Editing a minibinder against a DUF4262 protein

The starting design is a 94-residue minibinder that lays its first strand alongside a strand of its target, a DUF4262 domain-containing protein from Mycobacteriales.

Target: MRTQSDPVEFAHRAIAKRYWTVTAVRAAQRVGFPSFAYTTGLTSLGHPELIIYGLEPGVAGSILNTVGHRIARAGGRLVVGELLAGFIDGERDLMVIEALTTSDLRVALSVYGSVSALQLVWPDAAGQYPWSAGYGIAKTVQPLAGLPAA

Starting design: MPNLIYNSFNPPGKGGIGYFLFVMLDEEKVTVYIYVQDKRYERILPRNATEEEVKKALDEVVEEASKDFPELKEALEENKKAIIEFFRRLKSKS

Here is the predicted structure of the unmutated complex.
Amino acid sequence: MRTQSDPVEFAHRAIAKRYWTVTAVRAAQRVGFPSFAYTTGLTSLGHPELIIYGLEPGVAGSILNTVGHRIARAGGRLVVGELLAGFIDGERDLMVIEALTTSDLRVALSVYGSVSALQLVWPDAAGQYPWSAGYGIAKTVQPLAGLPAA
Amino acid sequence: MPNLIYNSFNPPGKGGIGYFLFVMLDEEKVTVYIYVQDKRYERILPRNATEEEVKKALDEVVEEASKDFPELKEALEENKKAIIEFFRRLKSKS
């Protein structure tokens, strides 16, 4: 008999109500792991899970919940390469990429066994994304779980 | 130092405003936190805070956020029970 962890139990409760949970993980100062947050439950709504790196947990969670509610309300699906406006100060957009590596979505993996995921990627102050040569933030702050759209 | 993982269940407020309400327990403190549209509402309590002290802190941040965002009031009030249950389970595992 498997003892269910609290995050997994809370995810099942949310899924039963056709919602999701957001798990936020703070960076360890000494380890160099970035902060990140991700959803568990969008899979049950017919959509890949979402993950975002490098943002403070409250900011990250608010973004994921806002995007999640857009998905749930509209019934639509994010498209790889899509730009999402209005989430970051200034006129900078989040970009949607496929997440080829999903090992960080531990709660979602515990619930579903395997998942598809999209990463929301935020640009630096100059509007550049991590794959641009002029990107002004250490790449360890916002790692890429996949490849940018061609 | 271990990374602290949070989990939240936040139904939307009226008009679809996204927010993030959670409770966090780490080695030194308990944090009760609401984030909405670049505004933060926070209480920090000692690590040994009781469930009743966390409930009071939660009431306070919900009241503050509800004044600024009346459309969130019902959603935030609905989530208080879940947040307290989440805190209780965090304590049992710390």
């Amino acid at each position: 008999m498997r003892t269910q962890s609290d995050p997994v139990e809370f995810a099942h409760r949310a899924i039963a109500k056709r919602y999701w949970t957001v798990t936020a993980v703070r960076a360890a100062q000494r380890v160099g792991f970035p902060s990140f947050a991700y959803t568990t439950g969008l899979t049950s709504l017919g959509h890949p899970e979402l993950i975002i790196y490098g943002l403070e947990p409250g900011v990250a969670g608010s973004i994921l919940n806002t995007v999640g509610h857009r998905i749930a309300r509209a019934g639509g699906r994010l498209v790889v390469g899509e730009l999402l406006a209005g989430f970051i100060d200034g006129e900078r957009d989040l970009m949607v990429i496929e997440a080829l590596t999903t090992s960080d979505l531990r709660v979602a993996l515990s619930v579903y066994g395997s998942v598809s995921a999209l990463q929301l990627v935020w640009p630096d102050a100059a509007g550049q994304y991590p794959w641009s040569a002029g990107y002004g933030i250490a790449k360890t702050v916002q790692p890429l779980a996949g490849l940018p759209a061609a | 130092m271990p990374n602290l993982i949070y989990n939240s269940f936040n139904p939307p407020g009226k008009g679809g405003i996204g927010y993030f309400l959670f409770v966090m327990l780490d080695e030194e403190k308990v944090t009760v936190y609401i984030y909405v549209q670049d505004k933060r509402y926070e209480r920090i309590l000692p690590r040994n805070a009781t469930e009743e002290e966390v409930k009071k802190a939660l009431d306070e941040v919900v009241e503050e956020a509800s004044k600024d965002f009346p459309e969130l009031k019902e959603a935030l009030e609905e989530n208080k029970k879940a947040i307290i249950e989440f805190f209780r389970r965090l304590k049992s595992k710390s």

Binder Tyr6 and Ser8 form backbone hydrogen bonds with target Ala24 and Val22. Binder Phe20 and Tyr35 cover the target helix around Gly58, while the binder's second helix rests against target Phe10. All structures and outcomes here are computed, and none has been confirmed by experiment. Each candidate is made from the best design so far, the incumbent, and compared with it. Edits always name binder residues.

Asn7Tyr/Tyr35Ser produces looser predicted binding than the start and is dropped. Originally, Asn7 touches target Pro7 and Thr21, and Tyr35 covers target Gly58, Val59 and Ser62. The candidate cannot be placed reliably, so its contacts are unknown. Crowding at position 7 or lost packing at 35 could be responsible.

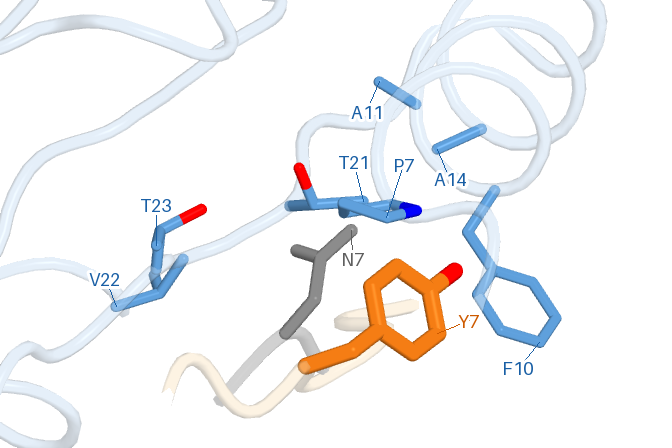
Asn7Tyr near target Pro7, Phe10 and Thr21, with the old side chain gray, the new one orange and target residues blue. In every panel, a dashed line is a polar contact in that particular model; the discussion ignores those that don't recur across predictions.

Given Asn7Asp, binding is expected to be about the same. The similarly sized aspartate keeps target Pro7, meets Phe10 and hydrogen-bonds to Thr23. Elsewhere, binder Arg89 loses its salt bridges, perhaps offsetting those gains. The start remains the incumbent.

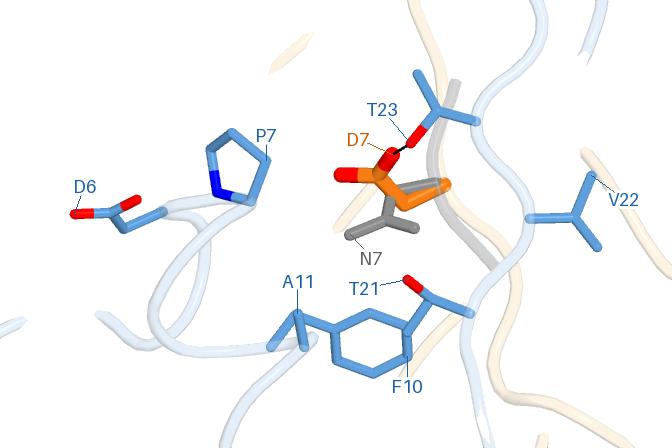
Asn7Asp among target Pro7, Phe10 and Thr23.

Consider Met24Glu, which is predicted to improve binding. Methionine on the binder's second strand simply lies against target Arg26. Glutamate preserves that packing and adds a salt bridge, the likely source of the gain. This candidate becomes the incumbent.

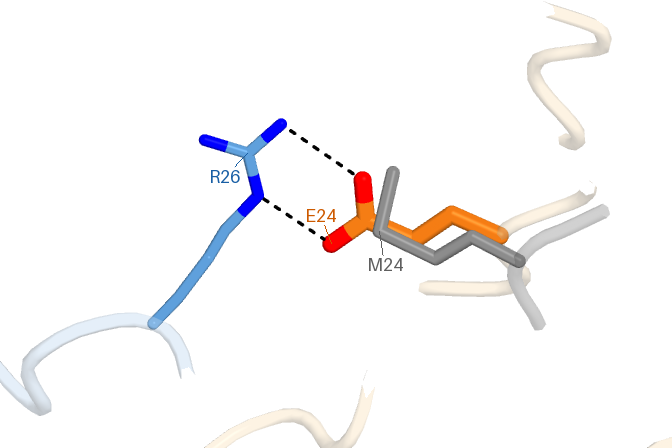
Met24Glu beside target Arg26.

Tyr6Phe produces looser modelled binding and is set aside. In the incumbent, this first-strand tyrosine contacts target Pro7, Phe10 and Thr23, whereas phenylalanine shows only a backbone hydrogen bond with target Ala24. Removing the hydroxyl may change how the ring settles.

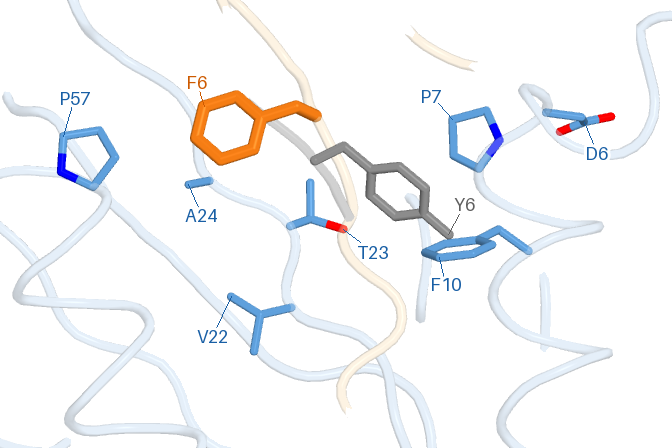
Tyr6Phe with target Pro7, Phe10, Thr23 and Ala24.

With Arg89Tyr, binding is expected to improve. The arginine, on the second helix, forms salt bridges with target Asp6 and Glu9 but also lies near the positive Arg13. Tyrosine instead packs along target Ser5, Asp6 and Pro7, and binder Glu51 gains a salt bridge to target Arg2. Broader packing and less repulsion plausibly outweigh the lost charge pairs. The edit is kept.

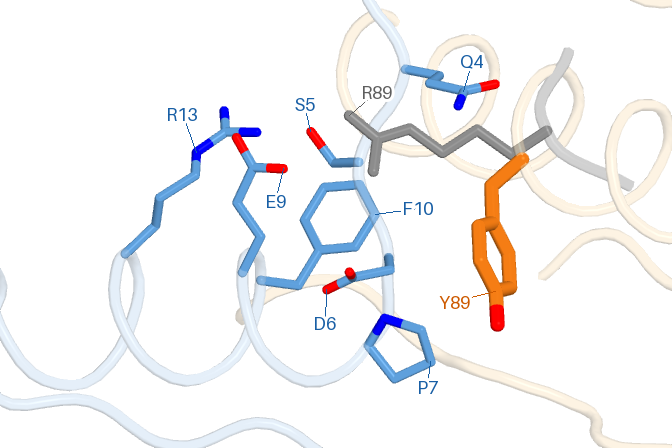
Arg89Tyr near target Ser5, Asp6, Pro7 and Arg13.

Consider Pro12Ile/Ala82Val/Ser92Lys, which leaves predicted binding about where it was. In a binder loop, Ile12 extends proline's contact with target His69 to Trp20 and Asn65. Position 82 still meets target Phe10, and 92 still only grazes target Gln4. Contacts lost elsewhere, including binder Phe86 against target Pro7, may cancel any benefit. The incumbent stays.

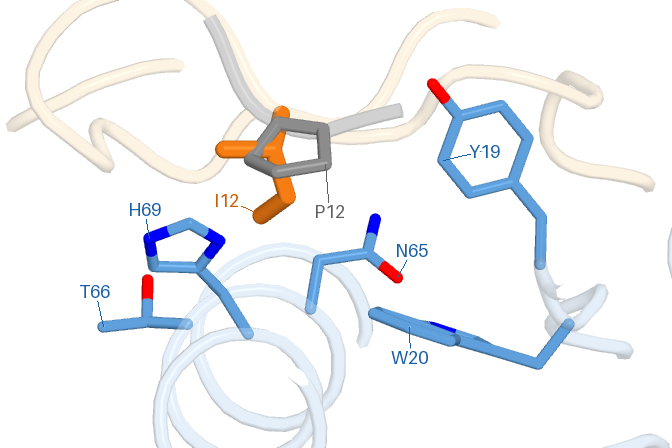
Pro12Ile with target Trp20, Asn65 and His69.

Glu85Asn produces looser predicted binding and is rejected. From the second helix, glutamate lies against target Thr3 and Gln4, makes hydrogen bonds with Ser5, including one between backbones, and pairs with Arg13. Asparagine merely brushes target Ser5 and Phe10, and binder Glu51 and Arg88 lose hold of target Arg2. The cost seems to come from releasing the target's N-terminal loop as a whole.

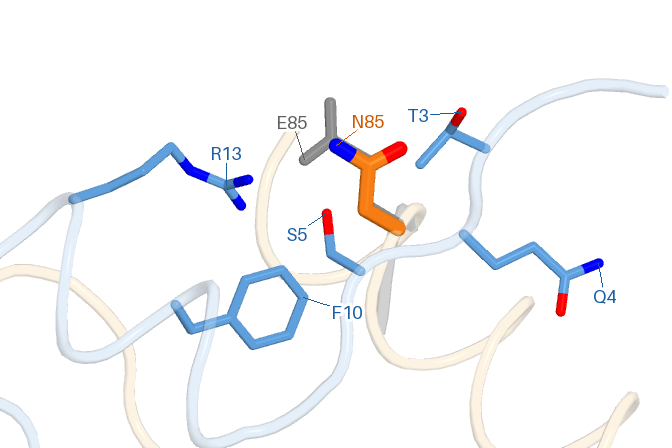
Glu85Asn beside target Thr3, Gln4, Ser5 and Arg13.

Given Asp38Lys/Ala82Asn, the expectation is improved binding, and both edits are carried forward. Asp38, in a binder loop, sits near the likewise negative target Asp89, and lysine turns that repulsion into a salt bridge. Position 82 touches target Phe10 before and after. The charge reversal is the more obvious explanation, but neither edit is tested alone.

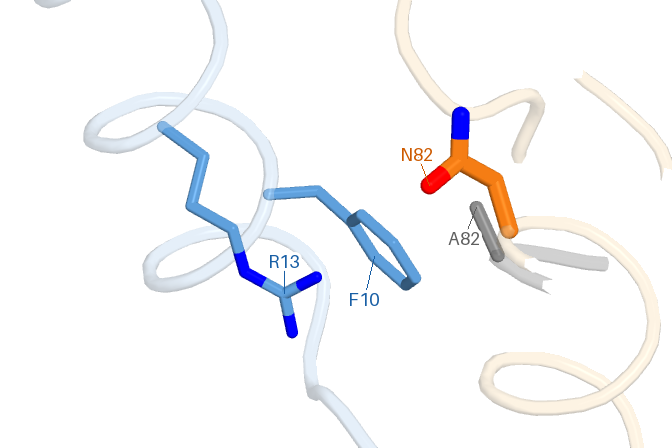
Ala82Asn near target Phe10 and Arg13.

Consider Pro12Asn, which has little effect on computed binding. Proline rests on target Tyr19 and His69, while asparagine finds no lasting partner, suggesting that this loop contact contributes little. The incumbent keeps its proline.

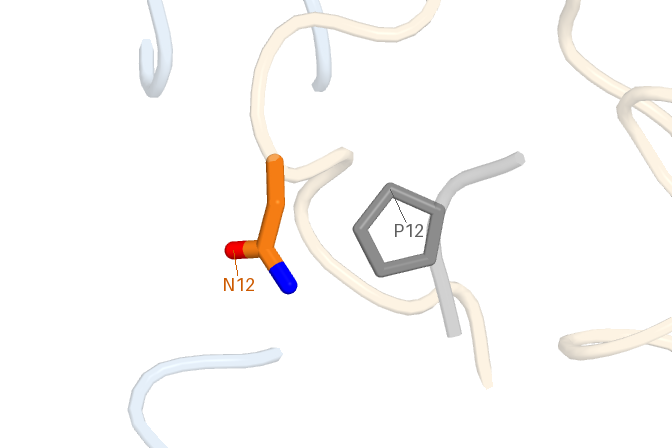
Pro12Asn with the old binder laid onto the new pose and no target residue near enough to draw.

Pro2Lys/Asn3Lys/Tyr33Glu produces tighter predicted binding and becomes the incumbent. At the binder's N-terminus, position 2 gives up target Val25, and position 3 trades a backbone hydrogen bond with target Arg26 for packing against Phe33. On the binder's third strand, Glu33 scarcely reaches target Gly58, which the tyrosine covered. Although binder Phe22 gains target Pro57, the contacts do not readily explain the result.

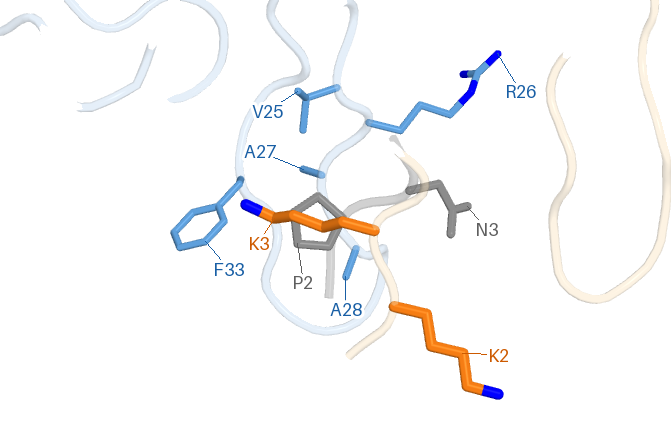
Asn3Lys and Pro2Lys near target Val25, Arg26 and Phe33.

With Asn82Val, binding is expected to be essentially unaltered, so asparagine stays. Both side chains lean on target Phe10 from the second helix. This site appears to accept a modestly sized residue, whether polar or not.

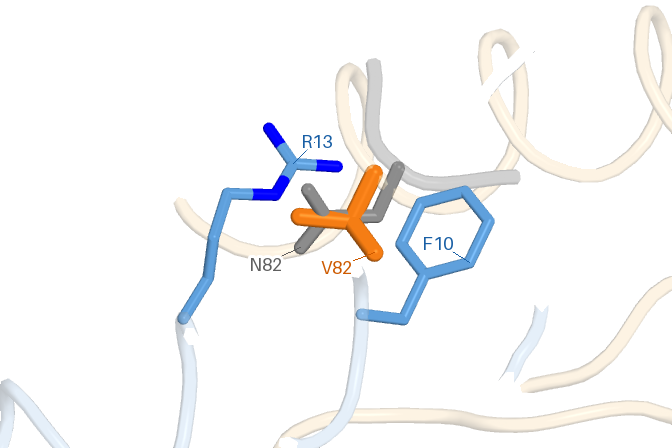
Asn82Val beside target Phe10 and Arg13.

Consider Lys3Asp/Glu85Ala, which leaves modelled binding much the same and is not adopted. Asp3 loses target Phe33 and only skims Arg26. Ala85 gives up the salt bridge to target Arg13 but retains Gln4 and the backbone bond to Ser5. Asparagine lost that bond, so holding the target's loop may matter more than charge here. Alanine's preference for helices could help preserve the geometry.

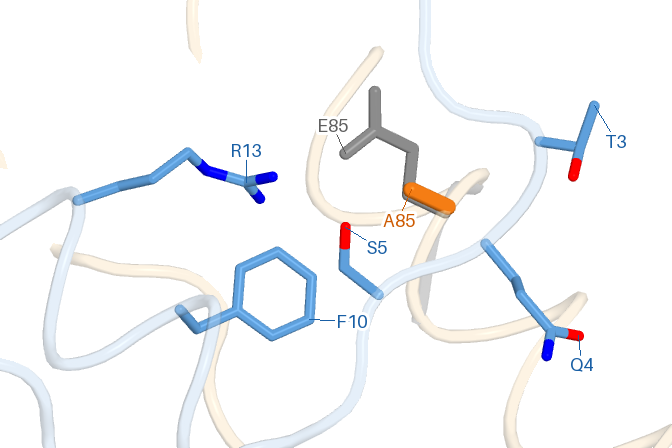
Glu85Ala with target Gln4, Ser5 and Arg13.

Lys2Ser/Glu85Ala produces roughly equivalent predicted binding, and the incumbent stands. Neither residue at position 2 engages the target steadily. Ala85 keeps target Thr3, Gln4 and the backbone bond to Ser5, again suggesting that the salt bridge is dispensable.

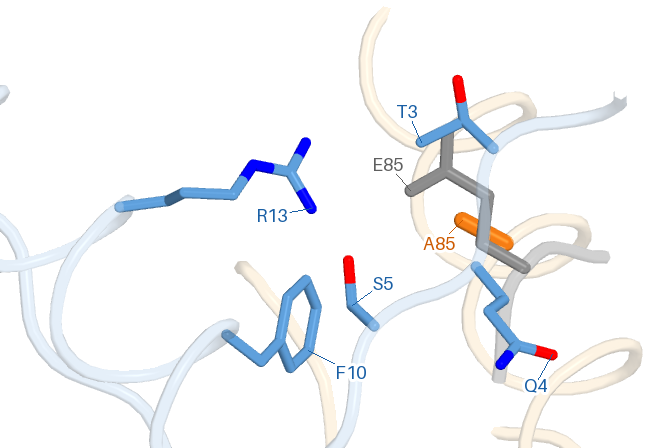
Glu85Ala alongside target Thr3, Gln4 and Ser5.

Given Ser92Tyr, no real change in binding is expected. Near the binder's C-terminus, serine hardly reaches target Gln4, whereas tyrosine settles against it. Covering this polar loop residue apparently adds little, and the edit is left out.

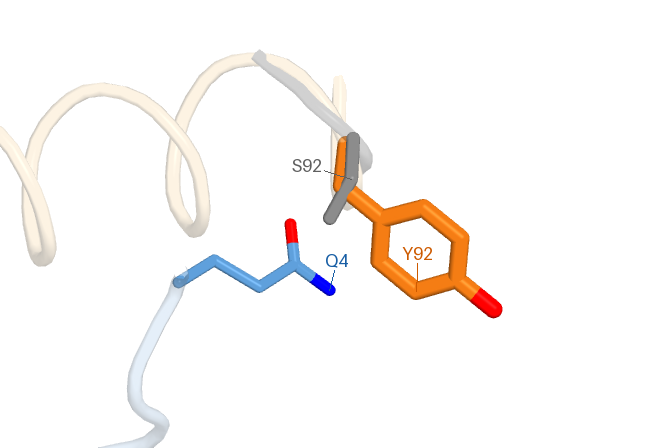
Ser92Tyr next to target Gln4.

Consider Phe20Asn/Arg40Tyr/Glu85Thr, which is predicted to worsen binding greatly. Phe20, on the second strand, spans target Val22, Pro57 and Gly61. Asparagine hydrogen-bonds to the backbone of target Pro57 and touches Gly61 and Ser62, but leaves Val22. Position 40 makes only glancing contact either way. Thr85 touches target Ser5 without the backbone bond, and the binder again loses target Arg2. Lost hydrophobic packing and a released loop could both contribute, though the edits cannot be separated. The candidate is discarded.

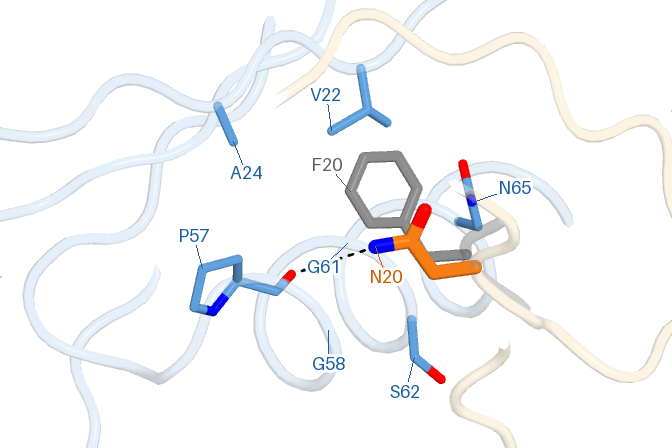
Phe20Asn among target Val22, Pro57, Gly61 and Ser62.

The best design overall carries Pro2Lys/Asn3Lys/Met24Glu/Tyr33Glu/Asp38Lys/Ala82Asn/Arg89Tyr. Its interface is modelled with confidence, and its predicted binding is far better than that of the start.

Final design: MKKLIYNSFNPPGKGGIGYFLFVELDEEKVTVEIYVQKKRYERILPRNATEEEVKKALDEVVEEASKDFPELKEALEENKKNIIEFFRYLKSKS

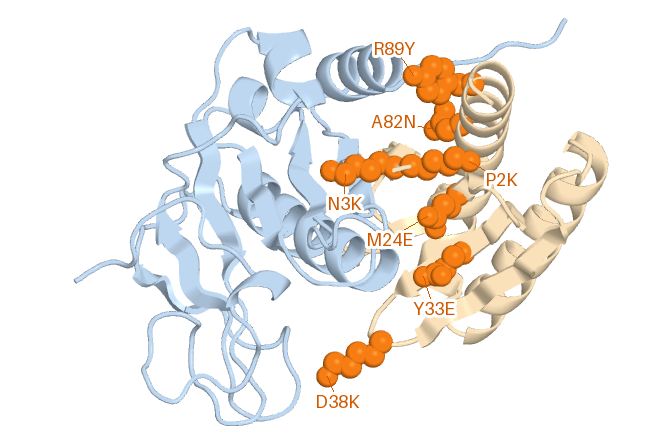
The whole final complex, with the target pale blue, the binder pale orange and side chains that differ from the start as orange spheres.

Against this target, the predictions favor a binder that pairs its first strand with target Val22 and Ala24 and surrounds that pairing with aromatic side chains. Tyrosine is preferred to phenylalanine at binder position 6. Binder Phe20 and Tyr35 seem worth keeping against the neighboring target helix, though each was replaced only alongside other edits. Complementary charges are also favored: glutamate at 24 facing target Arg26 and, less certainly, lysine at 38 facing target Asp89.

On the binder's second helix, the predictions favor holding the target's N-terminal loop, with tyrosine at 89 and a residue at 85, such as glutamate or alanine, that preserves the backbone bond to target Ser5. Binder positions 2, 3, 12, 82 and 92 appear more tolerant. The changes to avoid are those that release this loop and, more tentatively, those that add bulk at position 7 or swap the aromatics at 20 and 35 for small polar residues.